# An antibody Fv against an HNH nuclease domain protein

The target, an HNH nuclease domain-containing protein from Thiotrichaceae, has the sequence: MYRARLQAQLKSLSTVNPTTQCWEWQGQISNSGRGRIMIQDDGMPRTVGADDASYIAFFDAIPLKMLVRQTCGNRLCINPEHLELMQLP

The starting antibody Fv has the sequence: VH: EVQLVESGAEVKKPGASVKVSCKASGYIFTGGMMHWVRQAPGQRLEWMGWILPMVGIAKYSQKFQDRVTITRDTSASTAYMELSSLRSEDTAIYYCARLRIYPPGGGGGGGGGGLAYWGQGTLVTVSS VL: QSALTQPASVSGSPGQSITISCTGTSSDVEYYKYISWFQQHPGKAPKLMLYDNSKRPSGVSSRFSGSKSGNTASLTISGLQAEDEADYYCSSKGRGHIIVFGGGTKLTVL

Computed backbone of the complex, before any changes:
């Protein structure tokens, strides 16, 4: 229920690049140059990376000691097909 | 109550195609990744692929990727699995299955990977 | 393709405890580190008994417990009952959210 609404929100706040198929984030951007978005976490608002939000919305919670990275090299891409998990350094 | 209702059993000849449907209810269809799993008689469960219904992005098992197509119709809350160039070894029960509902951002184990909801299965028989 | 190895069969008597193992032989299993267990009676769809190595869905008896150490996950069924006679499958999620199933274990309750 909430997941479907978050998926729709994320898609609406991005623009598809027709060459790369990246979903380029159009919402707020953090000081580090990463997309950011407010989500509901058990009824409490919480700000997370837009790429993290996309991974969670389309796939699953992010495991401990792992992080989401783009496979496409575009830091503002949130296309779930362009997201993978990596171990924390 | 989440329900997955699959189309009826099918009998096919070698070389034909089959398209199995899986109608979902009790949740917002576009929010749930859908998997397809098959089981030949007396054999293990075998993953075939998944689809993200909101956007239609699908991924397939290497074994099936040349012959399987997974699609959906969001207005009908229905996923489809089509298998082409059927062989006798494709005789199996074909299941659609969906992960547990897992809240976004929850700090749980992060797997979310339990296939909690299964269709009743569709028997596809391939014989000459 | 990744593989999960289970014993072909196990048996126990009513009231006993048994353990079914599931051993990963692939980096994909180790990468995600989470195992699910399914019970399947003849002619029925699989039923999720455990997820995330040890968590029980609502409605699953506490007689079913799970653990994981290294590449080996275990399903333990305590207080065996005749209705526990079924096939049991482990599964894991690999890279790209693929699903890998074990070969299955037939549990016989004698």
């Amino acid at each position: 229920m909430y997941r479907a609404r978050l998926q729709a929100q994320l898609k609406s706040l991005s623009t598809v690049n027709p060459t790369t198929q990246c979903w380029e984030w159009q919402g707020q951007i953090s000081n580090s140059g990463r997309g950011r978005i407010m989500i509901q976490d058990d009824g409490m608002p919480r700000t997370v990376g837009a790429d993290d939000a996309s991974y969670i919305a389309f796939f699953d919670a992010i495991p401990l000691k792992m992080l989401v990275r783009q496979t496409c090299g575009n830091r503002l891409c949130i296309n779930p097909e362009h997201l993978e998990l990596m171990q924390l350094p | 109550e989440v329900q997955l209702v699959e189309s009826g059993a099918e009998v096919k000849k070698p070389g034909a195609s089959v398209k199995v449907s899986c109608k979902a209810s009790g949740y917002i269809f576009t929010g749930g990744m859908m998997h397809w799993v098959r089981q030949a008689p007396g054999q293990r469960l075998e993953w075939m692929g998944w689809i993200l219904p909101m956007v239609g992005i699908a991924k397939y098992s290497q074994k099936f990727q040349d012959r399987v197509t997974i699609t959906r119709d969001t207005s009908a809350s229905t996923a489809y699995m089509e298998l082409s160039s059927l062989r006798s070894e494709d005789t199996a029960i074909y299941y659609c299955a969906r992960l547990r509902i897992y809240p976004p951002g929850g700090g749980g184990g992060g797997g979310g990977g339990g296939l909690a909801y299964w269709g009743q299965g569709t028997l596809v028989t391939v014989s000459s | 393709q990744s593989a999960l190895t289970q014993p072909a069969s196990v048996s126990g008597s009513p009231g006993q405890s048994i353990t079914i193992s599931c051993t990963g032989t692939s980096s994909d299993v180790e990468y995600y580190k989470y195992i699910s267990w399914f019970q399947q009676h003849p002619g029925k769809a699989p039923k999720l008994m455990l997820y995330d190595n040890s968590k029980r869905p609502s409605g699953v008896s506490s007689r079913f417990s799970g653990s994981k150490s290294g590449n080996t996950a275990s399903l333990t069924i305590s207080g065996l009952q005749a209705e526990d006679e079924a096939d049991y499958y482990c599964s894991s999620k690999g890279r790209g959210h693929i699903i890998v199933f074990g070969g299955g274990t037939k549990l016989t309750v004698l």

The site centres on target Tyr55, Phe58 and Phe59, helical residues followed by a loop beginning at Asp60. Heavy-chain Met33 and Trp50 lie against Phe59, Met54 and Val55 against Phe58, and Leu52 against both. Light-chain His97 hydrogen-bonds to target Tyr55, while light-chain Lys93 and Arg95 form salt bridges with target Asp60 and Glu84, respectively. The glycine-rich heavy-chain CDR3 reaches toward the target's N-terminal helix.

Residues are numbered sequentially along each chain. Nothing here was measured: every structure and outcome comes from a predictive model. Each round mutates the best design so far and is compared with it.

## The light-chain edge

Round 1 combines heavy-chain p.Gly110Asp with light-chain p.Tyr31Trp and is predicted to be neutral. Light-chain Tyr31 only grazes target Leu85, whereas the larger tryptophan packs against both Met66 and Leu85. Heavy-chain Asp110, however, brings a negative charge close to target Asp60. Added packing and repulsion may cancel, and the starting design stays.

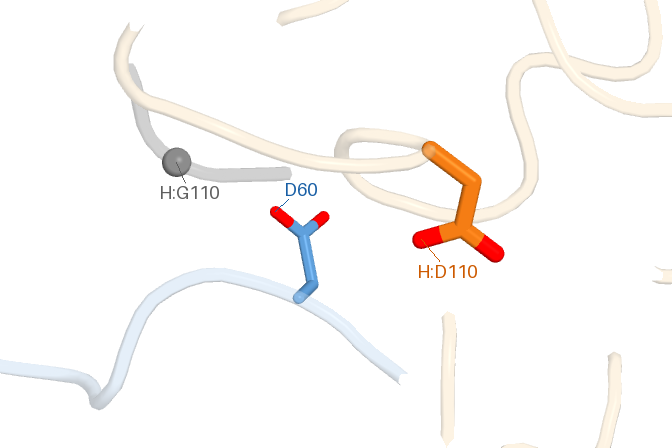
Heavy-chain p.Gly110Asp near target Asp60, with the old binder laid onto the new pose; in close-ups the old side chain is gray, the new one orange and target residues blue. Throughout, dashed lines are the polar contacts of just the one model drawn; the text goes by what most predictions agree on, which may be fewer bonds.

In round 2, light-chain p.Tyr31Arg alone is predicted to be deleterious. The slight contact with target Leu85 gives way to a complex that cannot be placed reliably. A charged side chain probably suits this nonpolar edge less well than an aromatic ring, and tyrosine remains.

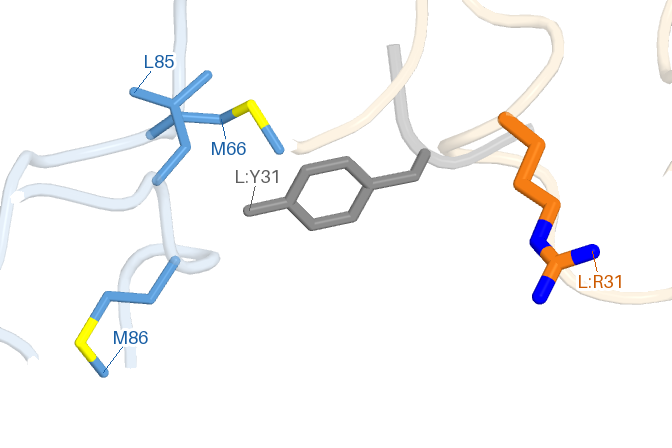
Light-chain p.Tyr31Arg laid onto the earlier design's pose, with target Met66, Leu85 and Met86.

## The heavy-chain loops and the target's helices

Round 3 introduces heavy-chain p.Pro104Gly/p.Gly105Tyr, with a predicted beneficial effect. Glycine gives up the proline's packing on target Tyr2 and Ile56. Next door, however, a position that scarcely met the target now lays a ring against its Leu6, Ile39, Asp41, Val48, Ala53 and Ile56. Covering this largely hydrophobic patch is a plausible source of the gain, though added backbone freedom may also help. Both mutations are carried forward.

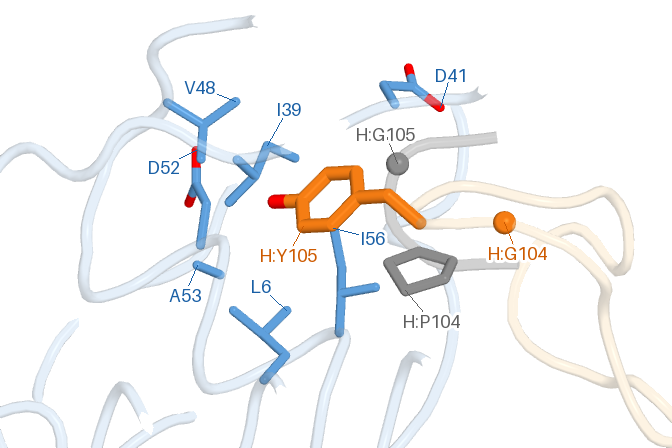
Heavy-chain p.Pro104Gly/p.Gly105Tyr with target Leu6, Ile39, Asp41, Val48, Ala53 and Ile56.

For round 4, heavy-chain p.Ile28Leu/p.Val55Ile with light-chain p.Tyr31Asn is predicted to be strongly deleterious. Beforehand, heavy-chain Ile28 touches target Met1 and Ala4, and heavy-chain Val55 sits against target Trp23 and Phe58. Light-chain Tyr31 by now packs on target Leu85 and hydrogen-bonds to its backbone. The variant has no dependable pose, so the cost of reshaping the aliphatic contacts cannot be separated from that of losing the ring.

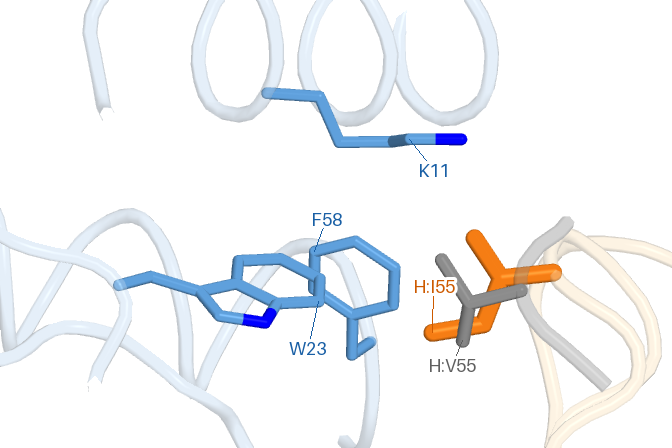
Heavy-chain p.Val55Ile with target Lys11, Trp23 and Phe58.

Round 5 pairs heavy-chain p.Tyr105Arg with light-chain p.Arg95Lys, and the prediction is deleterious. Light-chain Lys95 preserves the salt bridge to target Glu84. Heavy-chain Arg105 abandons the hydrophobic patch and only brushes target Asp41, despite their opposite charges. Lost packing seems the likelier cause, although the mutations are not separated.

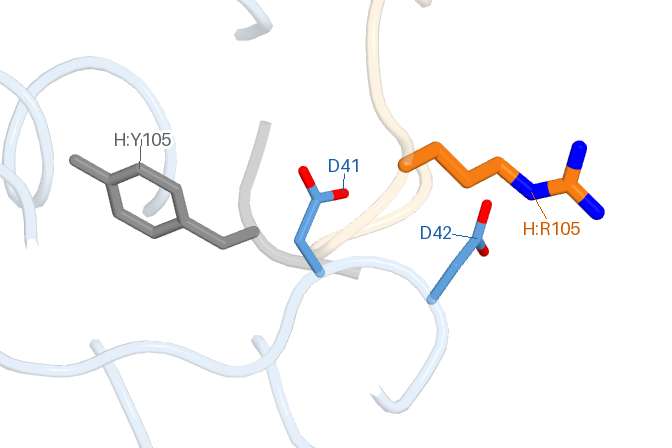
Heavy-chain p.Tyr105Arg near target Asp41 and Asp42, with the old binder laid onto the new pose.

Heavy-chain p.Tyr105Met, in round 6, is predicted to be neutral. Methionine retains target Leu6, Ile39 and Ile56 and adds Tyr2, while releasing Asp41, Val48 and Ala53. This suggests that the patch accepts hydrophobic bulk with or without a ring. The best design so far keeps its tyrosine.

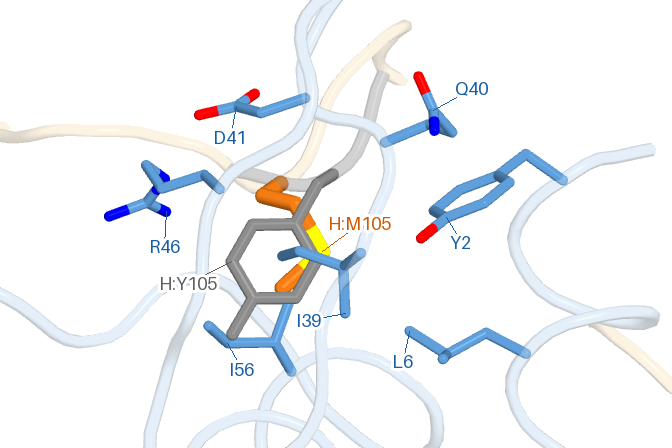
Heavy-chain p.Tyr105Met with target Tyr2, Leu6, Ile39, Asp41 and Ile56.

## Around target Asp60 and the aromatic centre

A neutral result is predicted for round 7, heavy-chain p.Gly112Leu with light-chain p.Lys33Arg. Heavy-chain Leu112 packs against target Asp60, which glycine only skims, but a hydrocarbon offers a carboxylate little. Light-chain residue 33 trades a faint contact with target Gln87 for one with Leu64, and light-chain Tyr31 loses its packing on target Leu85. Neither mutation is kept.

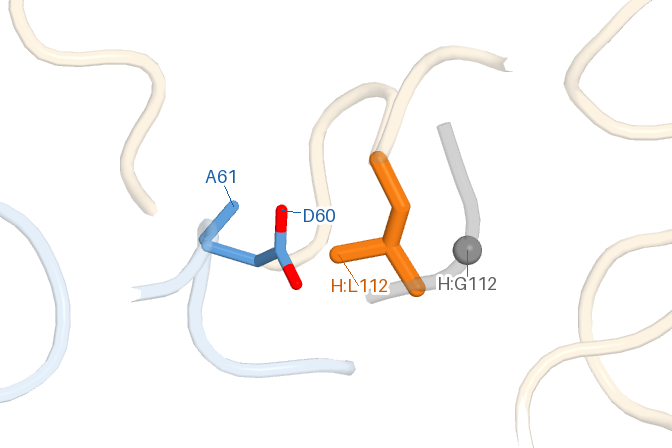
Heavy-chain p.Gly112Leu with target Asp60 and Ala61.

Round 8, heavy-chain p.Met54Glu/p.Leu99Tyr with light-chain p.Lys33Tyr, is predicted to be deleterious. Heavy-chain Glu54 gains a salt bridge to target Lys11 and keeps Gln7, but loses the methionine's contacts with Ala8 and Phe58. Heavy-chain Tyr99 hydrogen-bonds to target Asp60, which leucine hardly reached, and light-chain Tyr33 finds no stable partner. The pose shifts: heavy-chain Ile101 meets target Arg3, and heavy-chain Tyr105 leaves target Ala53. New polar bonds, which must compete with water, may not repay the disturbed packing.

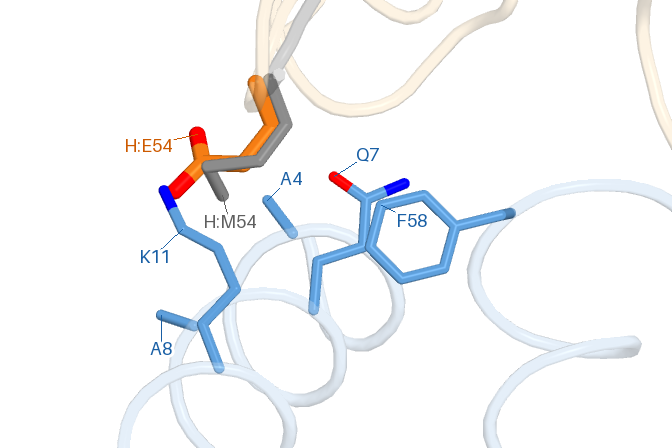
Heavy-chain p.Met54Glu with target Gln7, Ala8, Lys11 and Phe58.

In round 9, heavy-chain p.Trp50Ile/p.Tyr105Lys with light-chain p.Lys33Phe has a strongly deleterious predicted effect. No trustworthy pose emerges. The heavy-chain mutations remove the indole that covered target Phe59 and put a charge where tyrosine covered the hydrophobic patch. Either could be costly, whereas light-chain Lys33 had only a marginal contact with target Gln87 to lose.

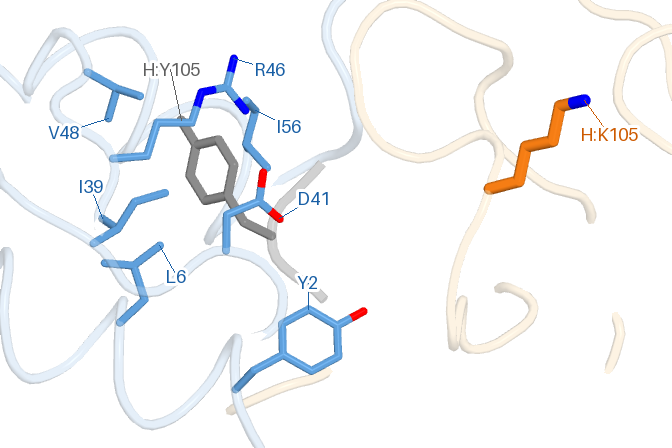
Heavy-chain p.Tyr105Lys laid onto the earlier design's pose, with target Leu6, Ile39, Asp41, Val48 and Ile56.

Heavy-chain p.Gly107Asp is predicted to be neutral in round 10. Where glycine has no lasting contact, aspartate rests against target Leu64, and heavy-chain Gly104 gains a backbone hydrogen bond with target Ile62. Heavy-chain Tyr105 exchanges target Ile39, Asp41 and Ala53 for packing on Arg46 and a hydrogen bond to Asp52. The loop appears to swap one set of contacts for a comparable one, and the mutation is dropped.

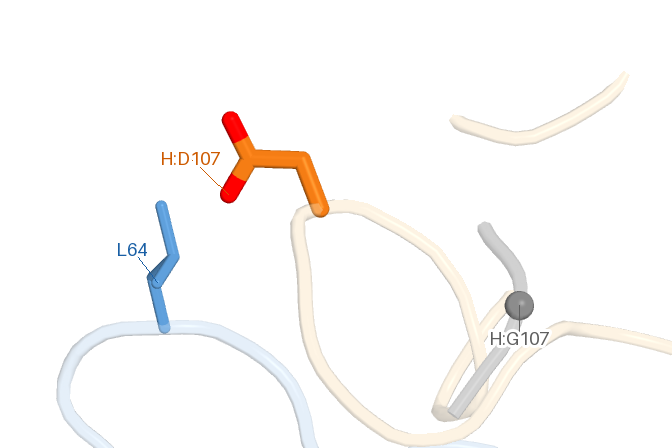
Heavy-chain p.Gly107Asp beside target Leu64, with the old binder laid onto the new pose.

Round 11 brings heavy-chain p.Leu52Ala/p.Gly106Leu, predicted to be highly deleterious. Leucine at 52 spans target Phe58, Phe59 and Pro80, a reach that alanine probably lacks. Glycine at 106 lies lightly against target Asp41 and Ala61, where a branched side chain might fit poorly. With the variant's pose uncertain, neither explanation can be confirmed.

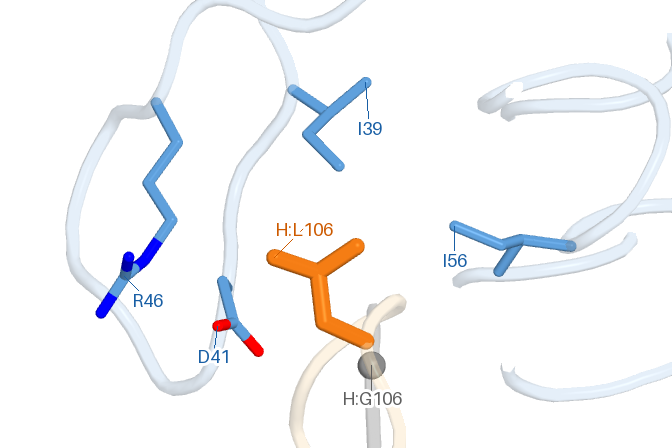
Heavy-chain p.Gly106Leu with target Ile39, Asp41, Arg46 and Ile56.

The prediction for round 12, heavy-chain p.Tyr102Pro/p.Tyr105Gly/p.Gly111Ser, is also strongly deleterious. It removes one ring from target Arg3 and another from the hydrophobic patch, and adds a hydroxyl where glycine skirted target Asp60, Ala61 and Pro63. The model no longer settles on a pose. Lost packing and proline's restriction of the backbone are both plausible causes.

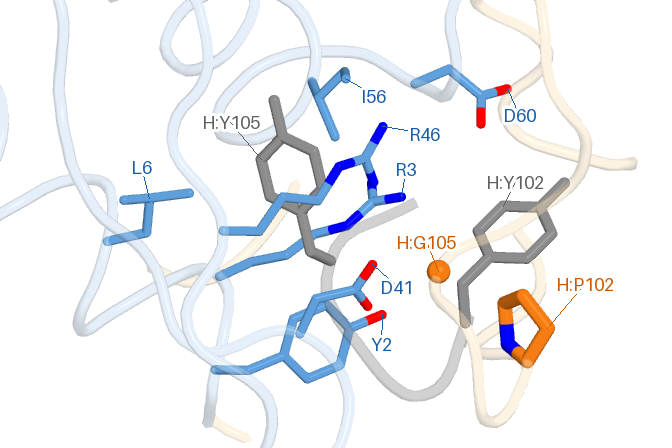
Heavy-chain p.Tyr102Pro/p.Tyr105Gly laid onto the earlier design's pose, with target Arg3, Leu6, Asp41, Ile56 and Asp60.

Heavy-chain p.Leu52Phe/p.Leu99Asn, in round 13, is predicted to be severely deleterious and again leaves the pose unresolved. Phenylalanine may crowd the space among target Phe58, Phe59 and Pro80, while asparagine puts a polar group where leucine grazed target Phe59 and Asp60. Together with round 11, this hints that size matters at heavy-chain position 52, although each test includes another mutation.

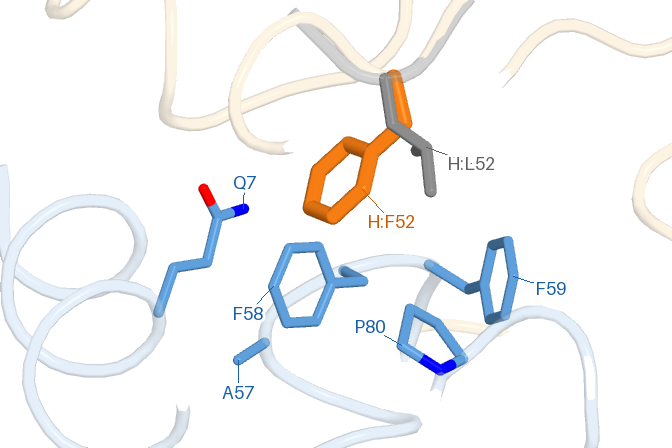
Heavy-chain p.Leu52Phe laid onto the earlier design's pose, with target Phe58, Phe59 and Pro80.

## Along the target loop

In round 14, heavy-chain p.Gly106Asn is predicted to be beneficial. Replacing glycine's glancing contacts, asparagine packs on target Ile56 and Ala61 and hydrogen-bonds to the backbone of Ile62. Heavy-chain Tyr105 gains a hydrogen bond to the backbone of target Ala53, and light-chain Tyr34 now packs on target Pro63. The small amide probably anchors the flexible loop through a bond that the leucine side chain of round 11 could not make. It joins the best design so far.

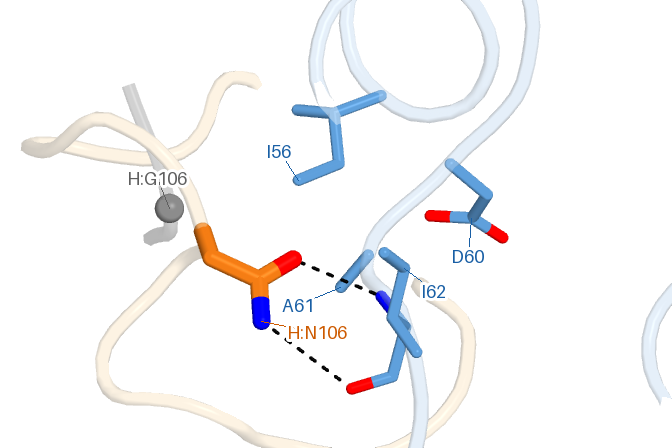
Heavy-chain p.Gly106Asn with target Ile56, Asp60, Ala61 and Ile62.

Round 15 combines heavy-chain p.Tyr102Met/p.Gly111Ala with light-chain p.Tyr34Ile, and the predicted effect is beneficial. Heavy-chain Met102 keeps the packing on target Arg3 and Ala61 but forfeits the tyrosine's hydrogen bond to Asp60. Heavy-chain Ala111 just reaches target Ala61, and light-chain Ile34 loosens the contact with target Pro63. Elsewhere, heavy-chain Asn106 gains packing on target Ile62 and light-chain Tyr32 on target Met66, while heavy-chain Tyr105 leaves target Leu6. These contacts do not clearly explain the gain. All three mutations are retained.

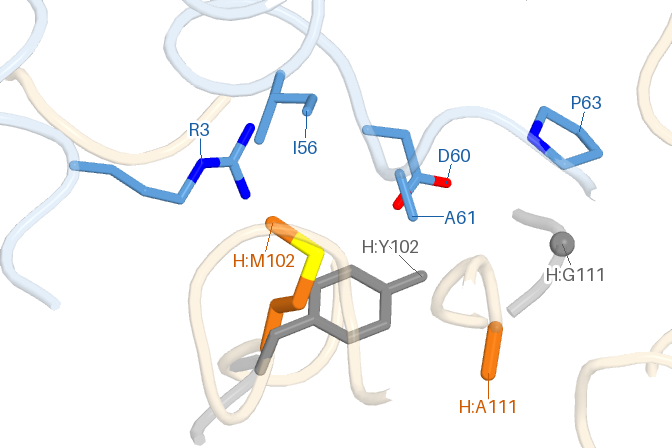
Heavy-chain p.Tyr102Met/p.Gly111Ala with target Arg3, Ile56, Asp60, Ala61 and Pro63.

## The interface as a whole

The best design overall carries heavy-chain p.Tyr102Met/p.Pro104Gly/p.Gly105Tyr/p.Gly106Asn/p.Gly111Ala and light-chain p.Tyr34Ile. It is predicted to be far better than the start, with a confidently modelled interface.

Its sequence is: VH: EVQLVESGAEVKKPGASVKVSCKASGYIFTGGMMHWVRQAPGQRLEWMGWILPMVGIAKYSQKFQDRVTITRDTSASTAYMELSSLRSEDTAIYYCARLRIMPGYNGGGGAGGGLAYWGQGTLVTVSS VL: QSALTQPASVSGSPGQSITISCTGTSSDVEYYKIISWFQQHPGKAPKLMLYDNSKRPSGVSSRFSGSKSGNTASLTISGLQAEDEADYYCSSKGRGHIIVFGGGTKLTVL

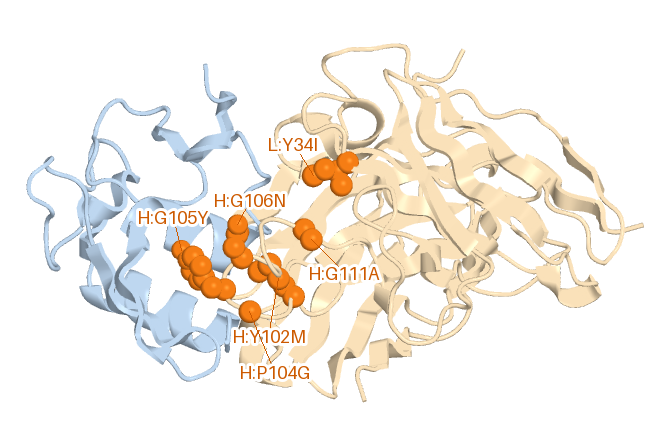
The whole final complex, with the target pale blue, the binder pale orange and side chains that differ from the start as orange spheres.

The predictions favor keeping hydrophobic cover over target Phe58 and Phe59, supplied by heavy-chain Met33, Trp50, Leu52, Met54 and Val55. Every variant altering this group fares worse, though always alongside other mutations. They also favor a large uncharged side chain, tyrosine or methionine, at heavy-chain 105 against target Ile39 and Ile56, and asparagine at heavy-chain 106 to bond with the backbone of target Ile62. Methionine is accommodated at heavy-chain 102, beside target Arg3.

In the light chain, the favored design keeps an aromatic residue at 31 near target Leu85, His97 against target Tyr55, and positive charges at 93 and 95 opposite target Asp60 and Glu84. The predictions argue against arginine at light-chain 31 and, less directly, against a positive charge or glycine at heavy-chain 105, resizing heavy-chain Leu52, or trading nonpolar packing for a peripheral salt bridge.